Side-chain swaps in a nanobody against a Neptunitalea chrysea sorting domain protein

The target is the secretion system C-terminal sorting domain-containing protein from Neptunitalea chrysea.

Target sequence: MNISQLHTPINYSSDCALGVDVVEGNQTIAVYPNPTSNFITIDTPMDIDYIELYDLTGRKLNTFYTGFEKLPLDCAKGTYLLKMYASVLETKKVVVR

Starting nanobody (VHH), numbered sequentially and not by an antibody scheme: EVQLVESGGGVVQPGGSLRLSCAASGSFSSINVMAWYRQAPGKQRELVALILGPDITQSADSVKGRFTISRVNAKDTVYLQMNSLRPEDTALYYCYMLDFGYRDVDTYWGQGTLVTVSS

In silico complex, binder last:
């Protein structure tokens, strides 16, 4: 499949594909299934405040505040980026308090 | 604090080829999208092609099969190989970065390099 349009999803698999797992601090965040057709699971020991979903042109498509064990993805086929904000930035212990 | 410097623009006859380069410098994350946009006189700026990581690419229909975006694996340089150029490809070509940094999602633009396709 050749990539032909910048405003349409890239079809590497069935539906939605997530391009990147984000690592926060000393802990790992796993996202699966990837590719997916309808939902993803965010598997991490970290406390996540929220997750932002972006397309590759930088447009924010959604923000998720809960339900990370089964996030519904209602998006066209393509590659997307998740940016995950964790409260455990523990670096300053500010988050712990 | 990201600087993007384009080069490789010039004047070429229809059917010719040019290769644009964009060198990124400064502080940016490993998770970034680099892209080429273009703006012809009297037109809005439009996306030409983008690349995430080494091999996830998208390009505009108008350049499909003629333009190829690529990225040097160990360097922060992105290329646009432009083949079979047409007069309608005449534009100022801008390098762009969408940086998914630790706290912010930031965007950066280069100053542009002019491509003129004429006889």
């Amino acid at each position: 499949m050749n990539i032909s349009q910048l405003h349409t999803p890239i079809n590497y698999s069935s539906d939605c594909a997530l391009g990147v797992d984000v690592v926060e601090g000393n802990q790992t965040i796993a996202v699966y299934p990837n590719p997916t057709s309808n939902f993803i699971t965010i598997d991490t020991p970290m406390d996540i405040d929220y997750i932002e979903l972006y397309d590759l042109t930088g447009r924010k498509l959604n923000t998720f505040y809960t339900g990370f064990e089964k996030l519904p993805l209602d998006c066209a086929k393509g590659t997307y980026l998740l940016k995950m904000y964790a409260s455990v930035l523990e670096t300053k212990k500010v988050v712990v308090r | 604090e990201v600087q993007l410097v384009e080069s490789g623009g010039g004047v070429v006859q229809p059917g010719g080829s040019l290769r644009l380069s964009c060198a990124a410098s400064g502080s940016f994350s490993s998770i970034n999208v680099m892209a080429w946009y273009r703006q012809a006189p009297g037109k809005q700026r439009e996306l030409v092609a983008l690349i995430l990581g080494p091999d996830i690419t998208q390009s505009a229909d108008s350049v499909k099969g003629r333009f190829t975006i690529s990225r040097v694996n160990a360097k922060d340089t992105v290329y646009l190989q432009m083949n079979s150029l047409r007069p309608e490809d005449t534009a100022l070509y801008y390098c762009y970065m969408l940086d998914f940094g630790y706290r912010d999602v930031d965007t950066y633009w280069g100053q542009g390099t002019l491509v003129t396709v004429s006889s």

Every structure and outcome here is a computed prediction, and nothing has been measured.

1. Swap in Q58T and F100I and the nanobody ends up a weaker predicted binder than the starting design, which is the first template. In that design, Phe100 of CDR3 rests against target Tyr54 and Leu81, while Gln58 of CDR2 only grazes target Leu56. The variant cannot be placed reliably on the target. Isoleucine is hydrophobic but lacks a broad, flat ring, which may be what this patch needs, although the swap at 58 could also contribute. The template stays.

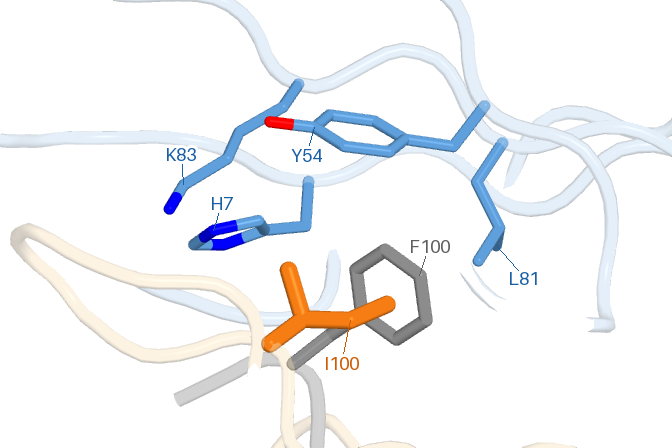
F100I, with the old side chain in gray, the new one in orange, and target His7, Tyr54, Leu81 and Lys83 in blue. Here and below, any dashes link polar atoms that lie close in one sampled model; the text follows the consensus of the predictions, so the two can differ.

2. The model suggests that T57F with R103P leaves affinity for the target higher than before. In CDR3, Arg103 only brushes target Lys83 and Tyr85, whereas Pro103 hydrogen bonds to both through its backbone. In CDR2, Thr57 lightly touches target Ile10, and Phe57 finds no lasting partner. The binder shifts, bringing its Ile31 against target Leu81. Proline restricts the backbone and may hold the loop in a shape that suits this pose, but neither swap is tested alone. Both enter the template.

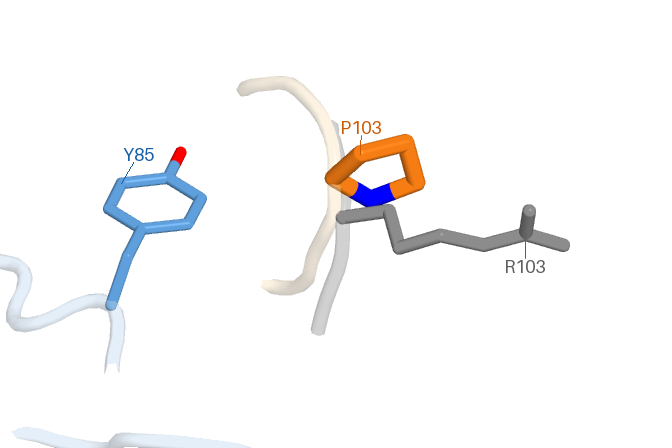
R103P beside target Tyr85, with the old binder laid onto the new pose.

3. Once L98Y and Y102W are in the sequence, affinity is expected to be much lower. Binder Tyr98 keeps the leucine's contacts with target Thr57 and Gly58 and also reaches Tyr54. Binder Trp102 lies against target Lys83 and Tyr85, where the tyrosine only skimmed Lys83. As the pose moves, binder Phe100 gains target Leu82 and binder Ile31 loses target Leu81. The larger rings add local packing, so the contacts do not readily explain a drop this large. Neither swap is kept.

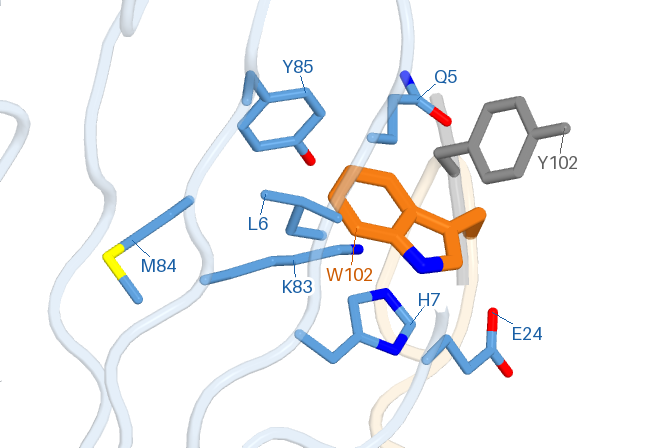
Y102W among target residues including His7, Lys83, Met84 and Tyr85.

4. F100R and Y102Q, applied to the template, yield a far looser binder in the prediction. The model finds no dependable arrangement for the complex. Binder Tyr102 has only a glancing contact with target Lys83 to lose, but binder Phe100 sits on target Tyr54 and Leu81. A positive charge on that largely nonpolar patch, close to a lysine, seems the likelier cause. The template is unchanged.

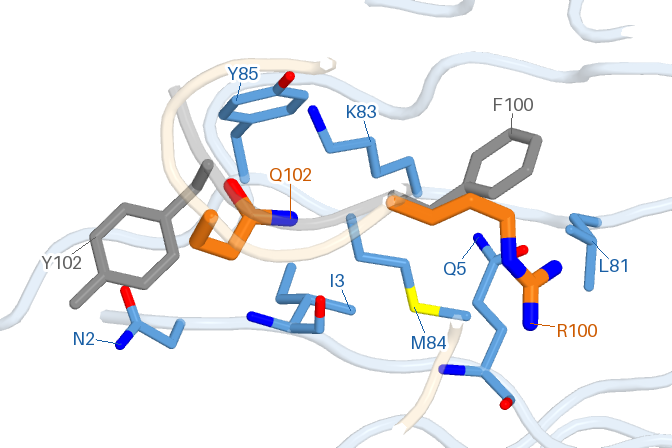
F100R and Y102Q laid onto the earlier design's pose, near target Leu81, Lys83, Met84 and Tyr85.

5. According to the prediction, F100W with G101A makes the binder much worse at holding the target. Binder Trp100 still covers target Tyr54 and Leu81 and extends to Lys83. However, the backbone hydrogen bond from binder Gly101 to target Lys83 fades to a faint contact with Ala101. In the shifted pose, binder Pro103 loses its bond to target Tyr85 and binder Val105 leaves target Tyr54, while binder Tyr96 gains a bond to the backbone of target Thr57. Extra bulk at adjacent positions may unseat CDR3. Both swaps are dropped.

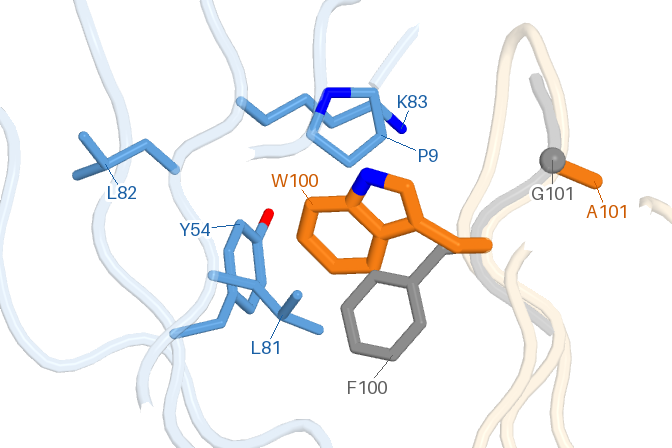
F100W and G101A near target Tyr54, Leu81 and Lys83, with the old binder laid onto the new pose.

6. The variant I31Y plus Y102T gives a predicted affinity loss. In CDR1, Ile31 lies on target Leu81, whereas Tyr31 meets target Thr91. The binder moves, and the backbones of its Thr102 and Phe100 now bond to target Lys83, replacing the bond from binder Gly101. Phe100 also picks up target Gly58. The contacts are mostly rearranged and offer no clear reason for the loss. The template stands.

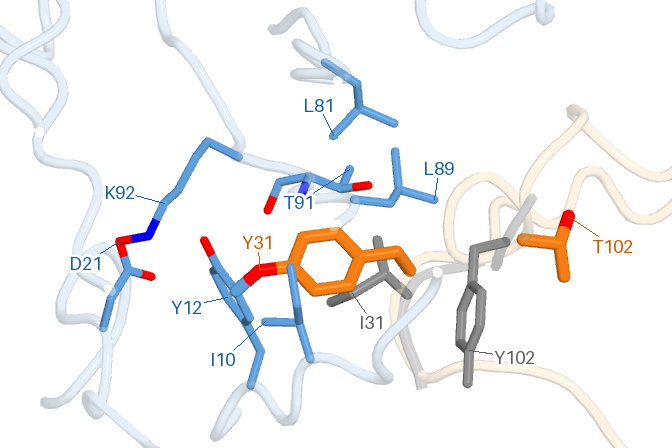
I31Y and Y102T near target Leu81, Leu89 and Thr91, with the old binder laid onto the new pose.

7. Swap in I31H and Y102V and the modelled binding ends up weaker. Binder His31 sits against target Leu6 instead of Leu81, and Val102 loses the tyrosine's light touch on target Lys83. In the altered pose, binder Val33 takes over target Leu81 and binder Tyr96 bonds to the backbone of target Leu56. Meanwhile, binder Ile56, Leu98 and Pro103 lose their contacts with target Thr79, Thr57 and Tyr85, respectively. These losses across CDR2 and CDR3 plausibly outweigh the gains. The variant is set aside.

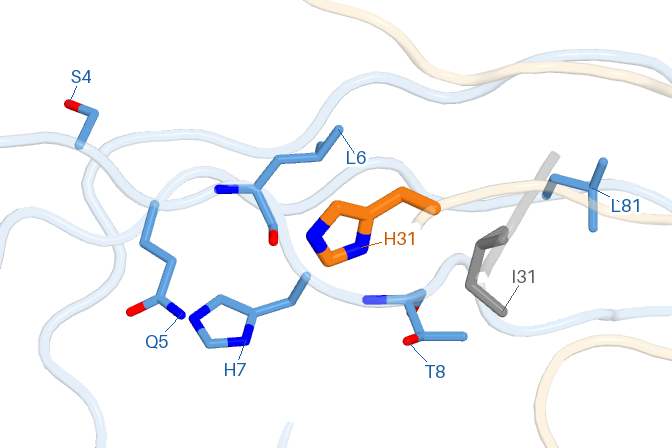
I31H with target Ser4 through Thr8 and Leu81.

8. The model suggests that I31D with I56V leaves affinity lower than the template's. Binder Asp31 trades packing on target Leu81 for a salt bridge with target Lys83. The shorter Val56 in CDR2 gives up the isoleucine's contact with target Thr79, and the nanobody adopts a different pose. A new charge pair apparently does not make up for the packing and placement that are lost. Neither swap carries forward.

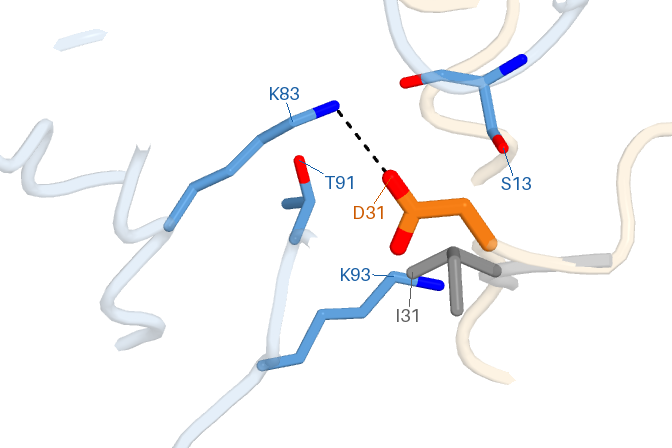
I31D near target Ser13, Lys83, Thr91 and Lys93, with the old binder laid onto the new pose.

9. Once I56D and L98H are in the sequence, predicted affinity is higher. Binder Ile56 simply rests on target Thr79. Asp56 keeps that contact, hydrogen bonds to the threonine, and lies against target Lys93 in a salt bridge. Binder His98 only grazes target Gly58, where leucine covered both Thr57 and Gly58. The pose shifts: binder Leu50 gains target Thr57, binder Leu52 gains target Leu56, and binder Ile31 moves from target Leu81 to Thr91. Binder Gly101 loses its bond to target Lys83, and binder Val105 leaves target Tyr54. A carboxylate suits a site offering a hydroxyl and a positive charge, so Asp56 is a plausible source of the gain, though its effect is not separated from that of His98. This variant becomes the template.

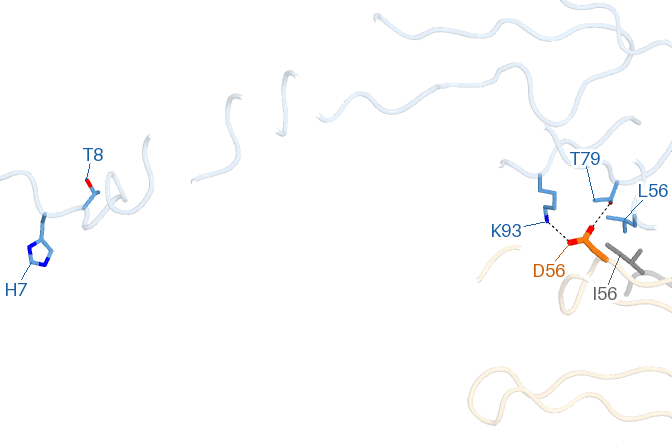
I56D with target residues including Leu56, Thr79 and Lys93.

10. I31S and F100K, applied to the new template, yield a much looser predicted binder. In the template, binder Ile31 contacts target Thr91, while binder Phe100 nestles against target Tyr54, Gly58 and Leu81 and bonds through its backbone to Thr91. The variant has no trustworthy pose. This echoes the arginine in variant 4 and suggests that the patch tolerates positive charge poorly, though shrinking residue 31 may add to the cost. Both swaps are discarded.

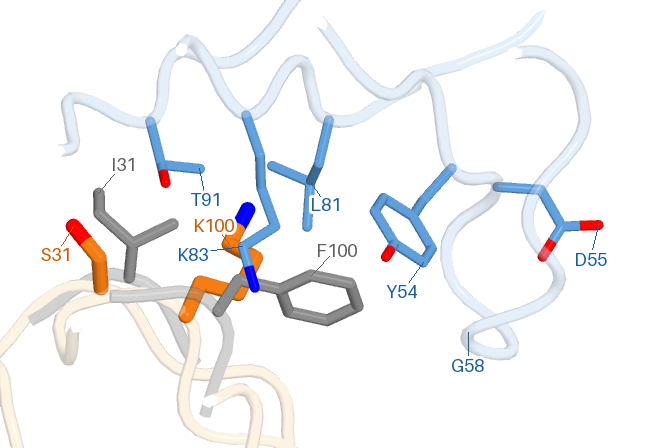
F100K and I31S laid onto the earlier design's pose, near target Tyr54, Gly58, Leu81, Lys83 and Thr91.

11. According to the prediction, P103R with D106N makes the binder better at holding the target. Binder Pro103 has a backbone bond to target Tyr85 and leans on Leu89. Arg103 lies along both of those target residues and hydrogen bonds to the backbone of target Ala86. This is the same arginine that made little contact in the starting design, so the intervening pose shifts may have put the site within its reach. Binder residue 106 makes no stable contact before or after, although removing its negative charge could matter indirectly. Both swaps join the template.

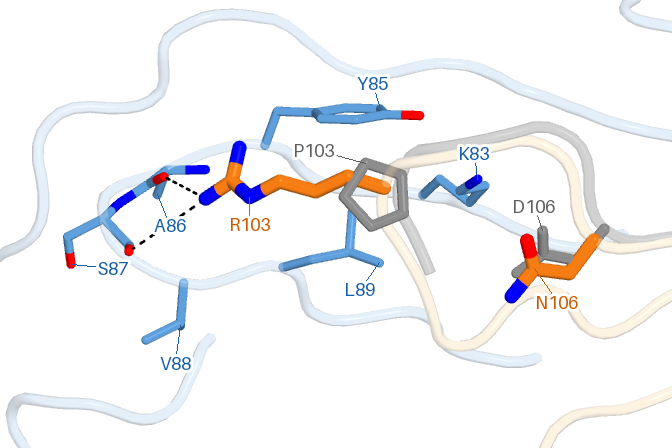
P103R and D106N with target Lys83 and Tyr85 through Leu89.

12. The variant D56S plus R103M gives a large loss in predicted affinity. Binder Ser56 only skims target Leu56, Thr79 and Lys93, without the aspartate's hydrogen bond or salt bridge. Binder Met103 preserves the packing on target Tyr85 and Leu89 and makes a backbone bond to Tyr85, but the bond to target Ala86 is gone and the pose shifts. Each swap removes a charged group that was bonding to the target, and either could account for the drop. The template stays.

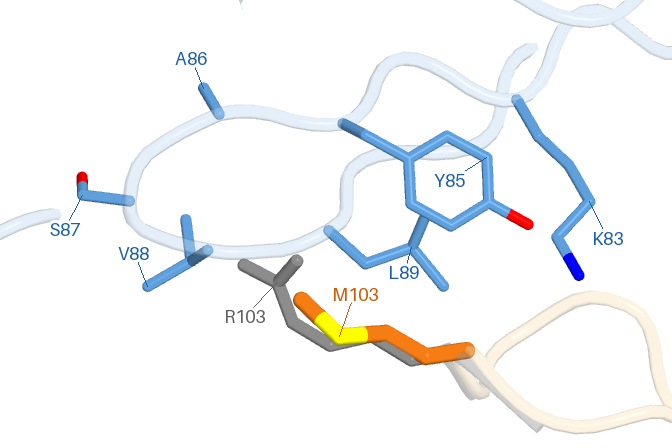
R103M with target Lys83 and Tyr85 through Leu89.

13. Swap in D56S and G101T and the nanobody ends up a far weaker binder in the model. Binder Ser56 again keeps only marginal contact with target Thr79 and Lys93, and the pose again moves. Binder Thr101, like the glycine before it, hardly engages target Leu89 and Thr91. A second large loss with D56S, this time with binder Arg103 intact, suggests that the aspartate matters, although replacing a flexible glycine may carry its own penalty. Neither swap is retained.

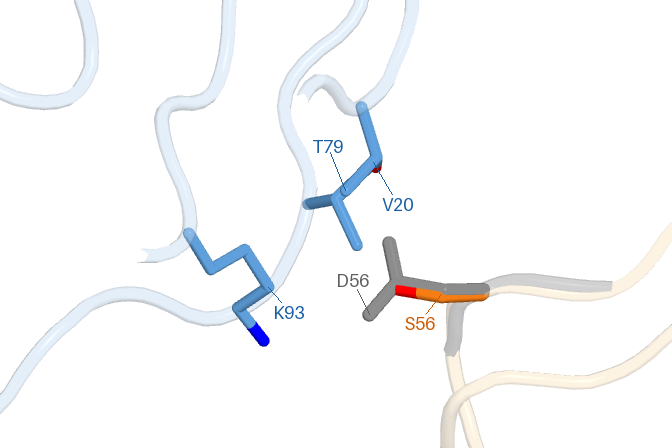
D56S near target Val20, Thr79 and Lys93, with the old binder laid onto the new pose.

14. The model suggests that L50I with L52K leaves affinity far lower than before. In the template, both CDR2 leucines press on target Leu56, with Leu50 also meeting target Thr57 and Leu52 meeting target Lys93. The variant does not settle convincingly on the target. Lysine at 52 would put a positive charge beside a target leucine and lysine, and the branching of isoleucine near the backbone may fit poorly at 50. The template is kept.

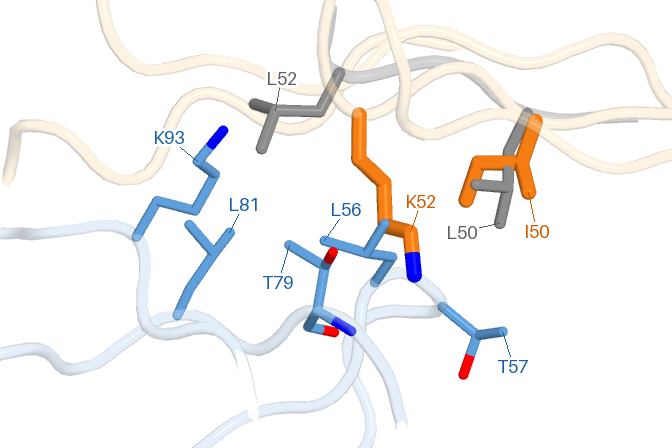
L52K and L50I laid onto the earlier design's pose, near target Leu56, Thr57, Thr79, Leu81 and Lys93.

15. Once L52M and R103V are in the sequence, computed affinity is much lower. Binder Met52 retains target Leu56 and Lys93 and adds Leu81, and binder Val33 gains target Leu56. Binder Val103 makes backbone bonds to target Lys83 and Tyr85 but loses the arginine's packing on Tyr85 and Leu89 and its bond to Ala86. Since the visible losses fall at 103, valine may be too short for this site, though a cost from methionine cannot be excluded. Both swaps are dropped.

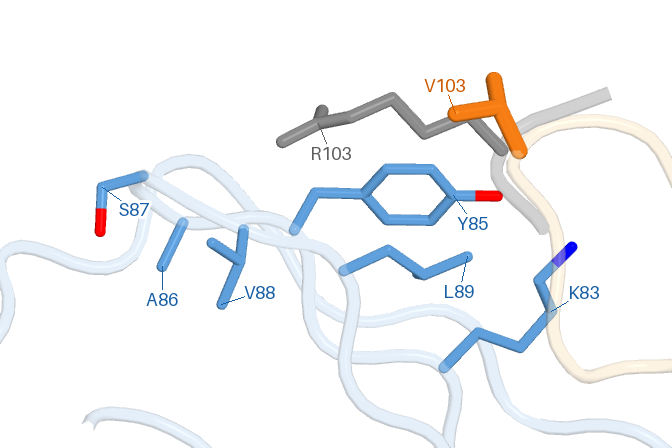
R103V with target Lys83 and Tyr85 through Leu89.

16. L50Y and F100W, applied to the template, are predicted to yield a looser binder. Binder Tyr50 contacts target Leu56 and Thr57 just as leucine does. Binder Trp100 keeps all of the phenylalanine's contacts and adds packing on target Lys83 and Thr91, while binder Arg103 gains a backbone bond to target Lys83. These contacts do not explain the decline. The template is unchanged.

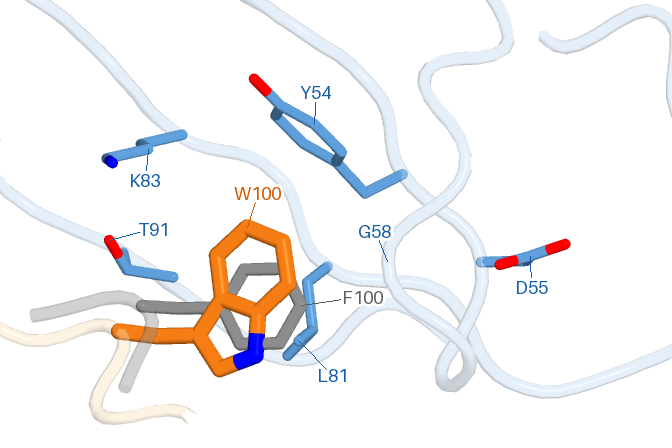
F100W with target Tyr54, Asp55, Gly58, Leu81, Lys83 and Thr91.

The best design overall is variant 11, which has a confidently modelled interface and is predicted to bind far better than the start. It carries I56D, T57F, L98H and D106N, with position 103 back at its original arginine.

Final sequence: EVQLVESGGGVVQPGGSLRLSCAASGSFSSINVMAWYRQAPGKQRELVALILGPDDFQSADSVKGRFTISRVNAKDTVYLQMNSLRPEDTALYYCYMHDFGYRDVNTYWGQGTLVTVSS

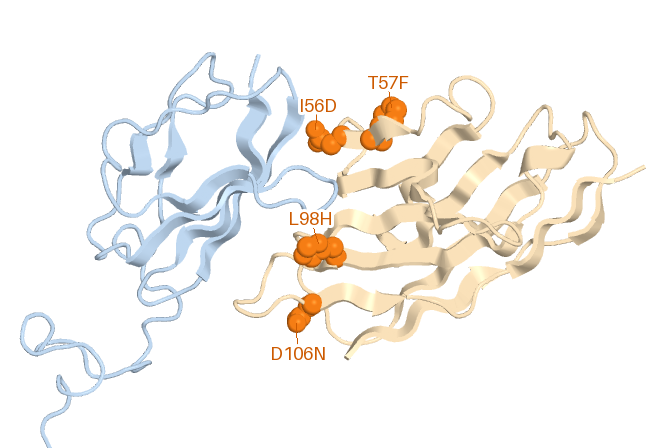
The whole final complex, with the target in pale blue, the binder in pale orange and the side chains that differ from the start as orange spheres.

For this target, the predictions favor a hydrophobic center flanked by polar anchors. At the center, binder Phe100 covers target Tyr54, Gly58 and Leu81, binder Leu50 and Leu52 share target Leu56, and binder Ile31 rests on target Thr91. On one flank, an acidic side chain at binder position 56 pairs with target Thr79 and Lys93. On the other, the backbone of binder Tyr102 bonds to target Lys83. In the final pose, binder position 103 favors arginine, which is long enough to lie along target Tyr85 and Leu89 and can donate a hydrogen bond to the backbone of Ala86. Binder Phe57, His98 and Asn106 make little or no direct contact, and their individual value is unresolved.

Because the swaps come in pairs, the cautions are inferences. The predictions disfavor positive charge at binder positions 52 and 100, loss of the ring at 100, serine or valine at 56, and methionine or valine in place of Arg103. No variant that replaces binder Ile31, Gly101 or Tyr102 improves on its template. Variants with larger aromatics at 50, 98, 100 or 102 also fare worse even where they add contacts, so the predictions favor side chains matched to each patch in size and polarity over added bulk.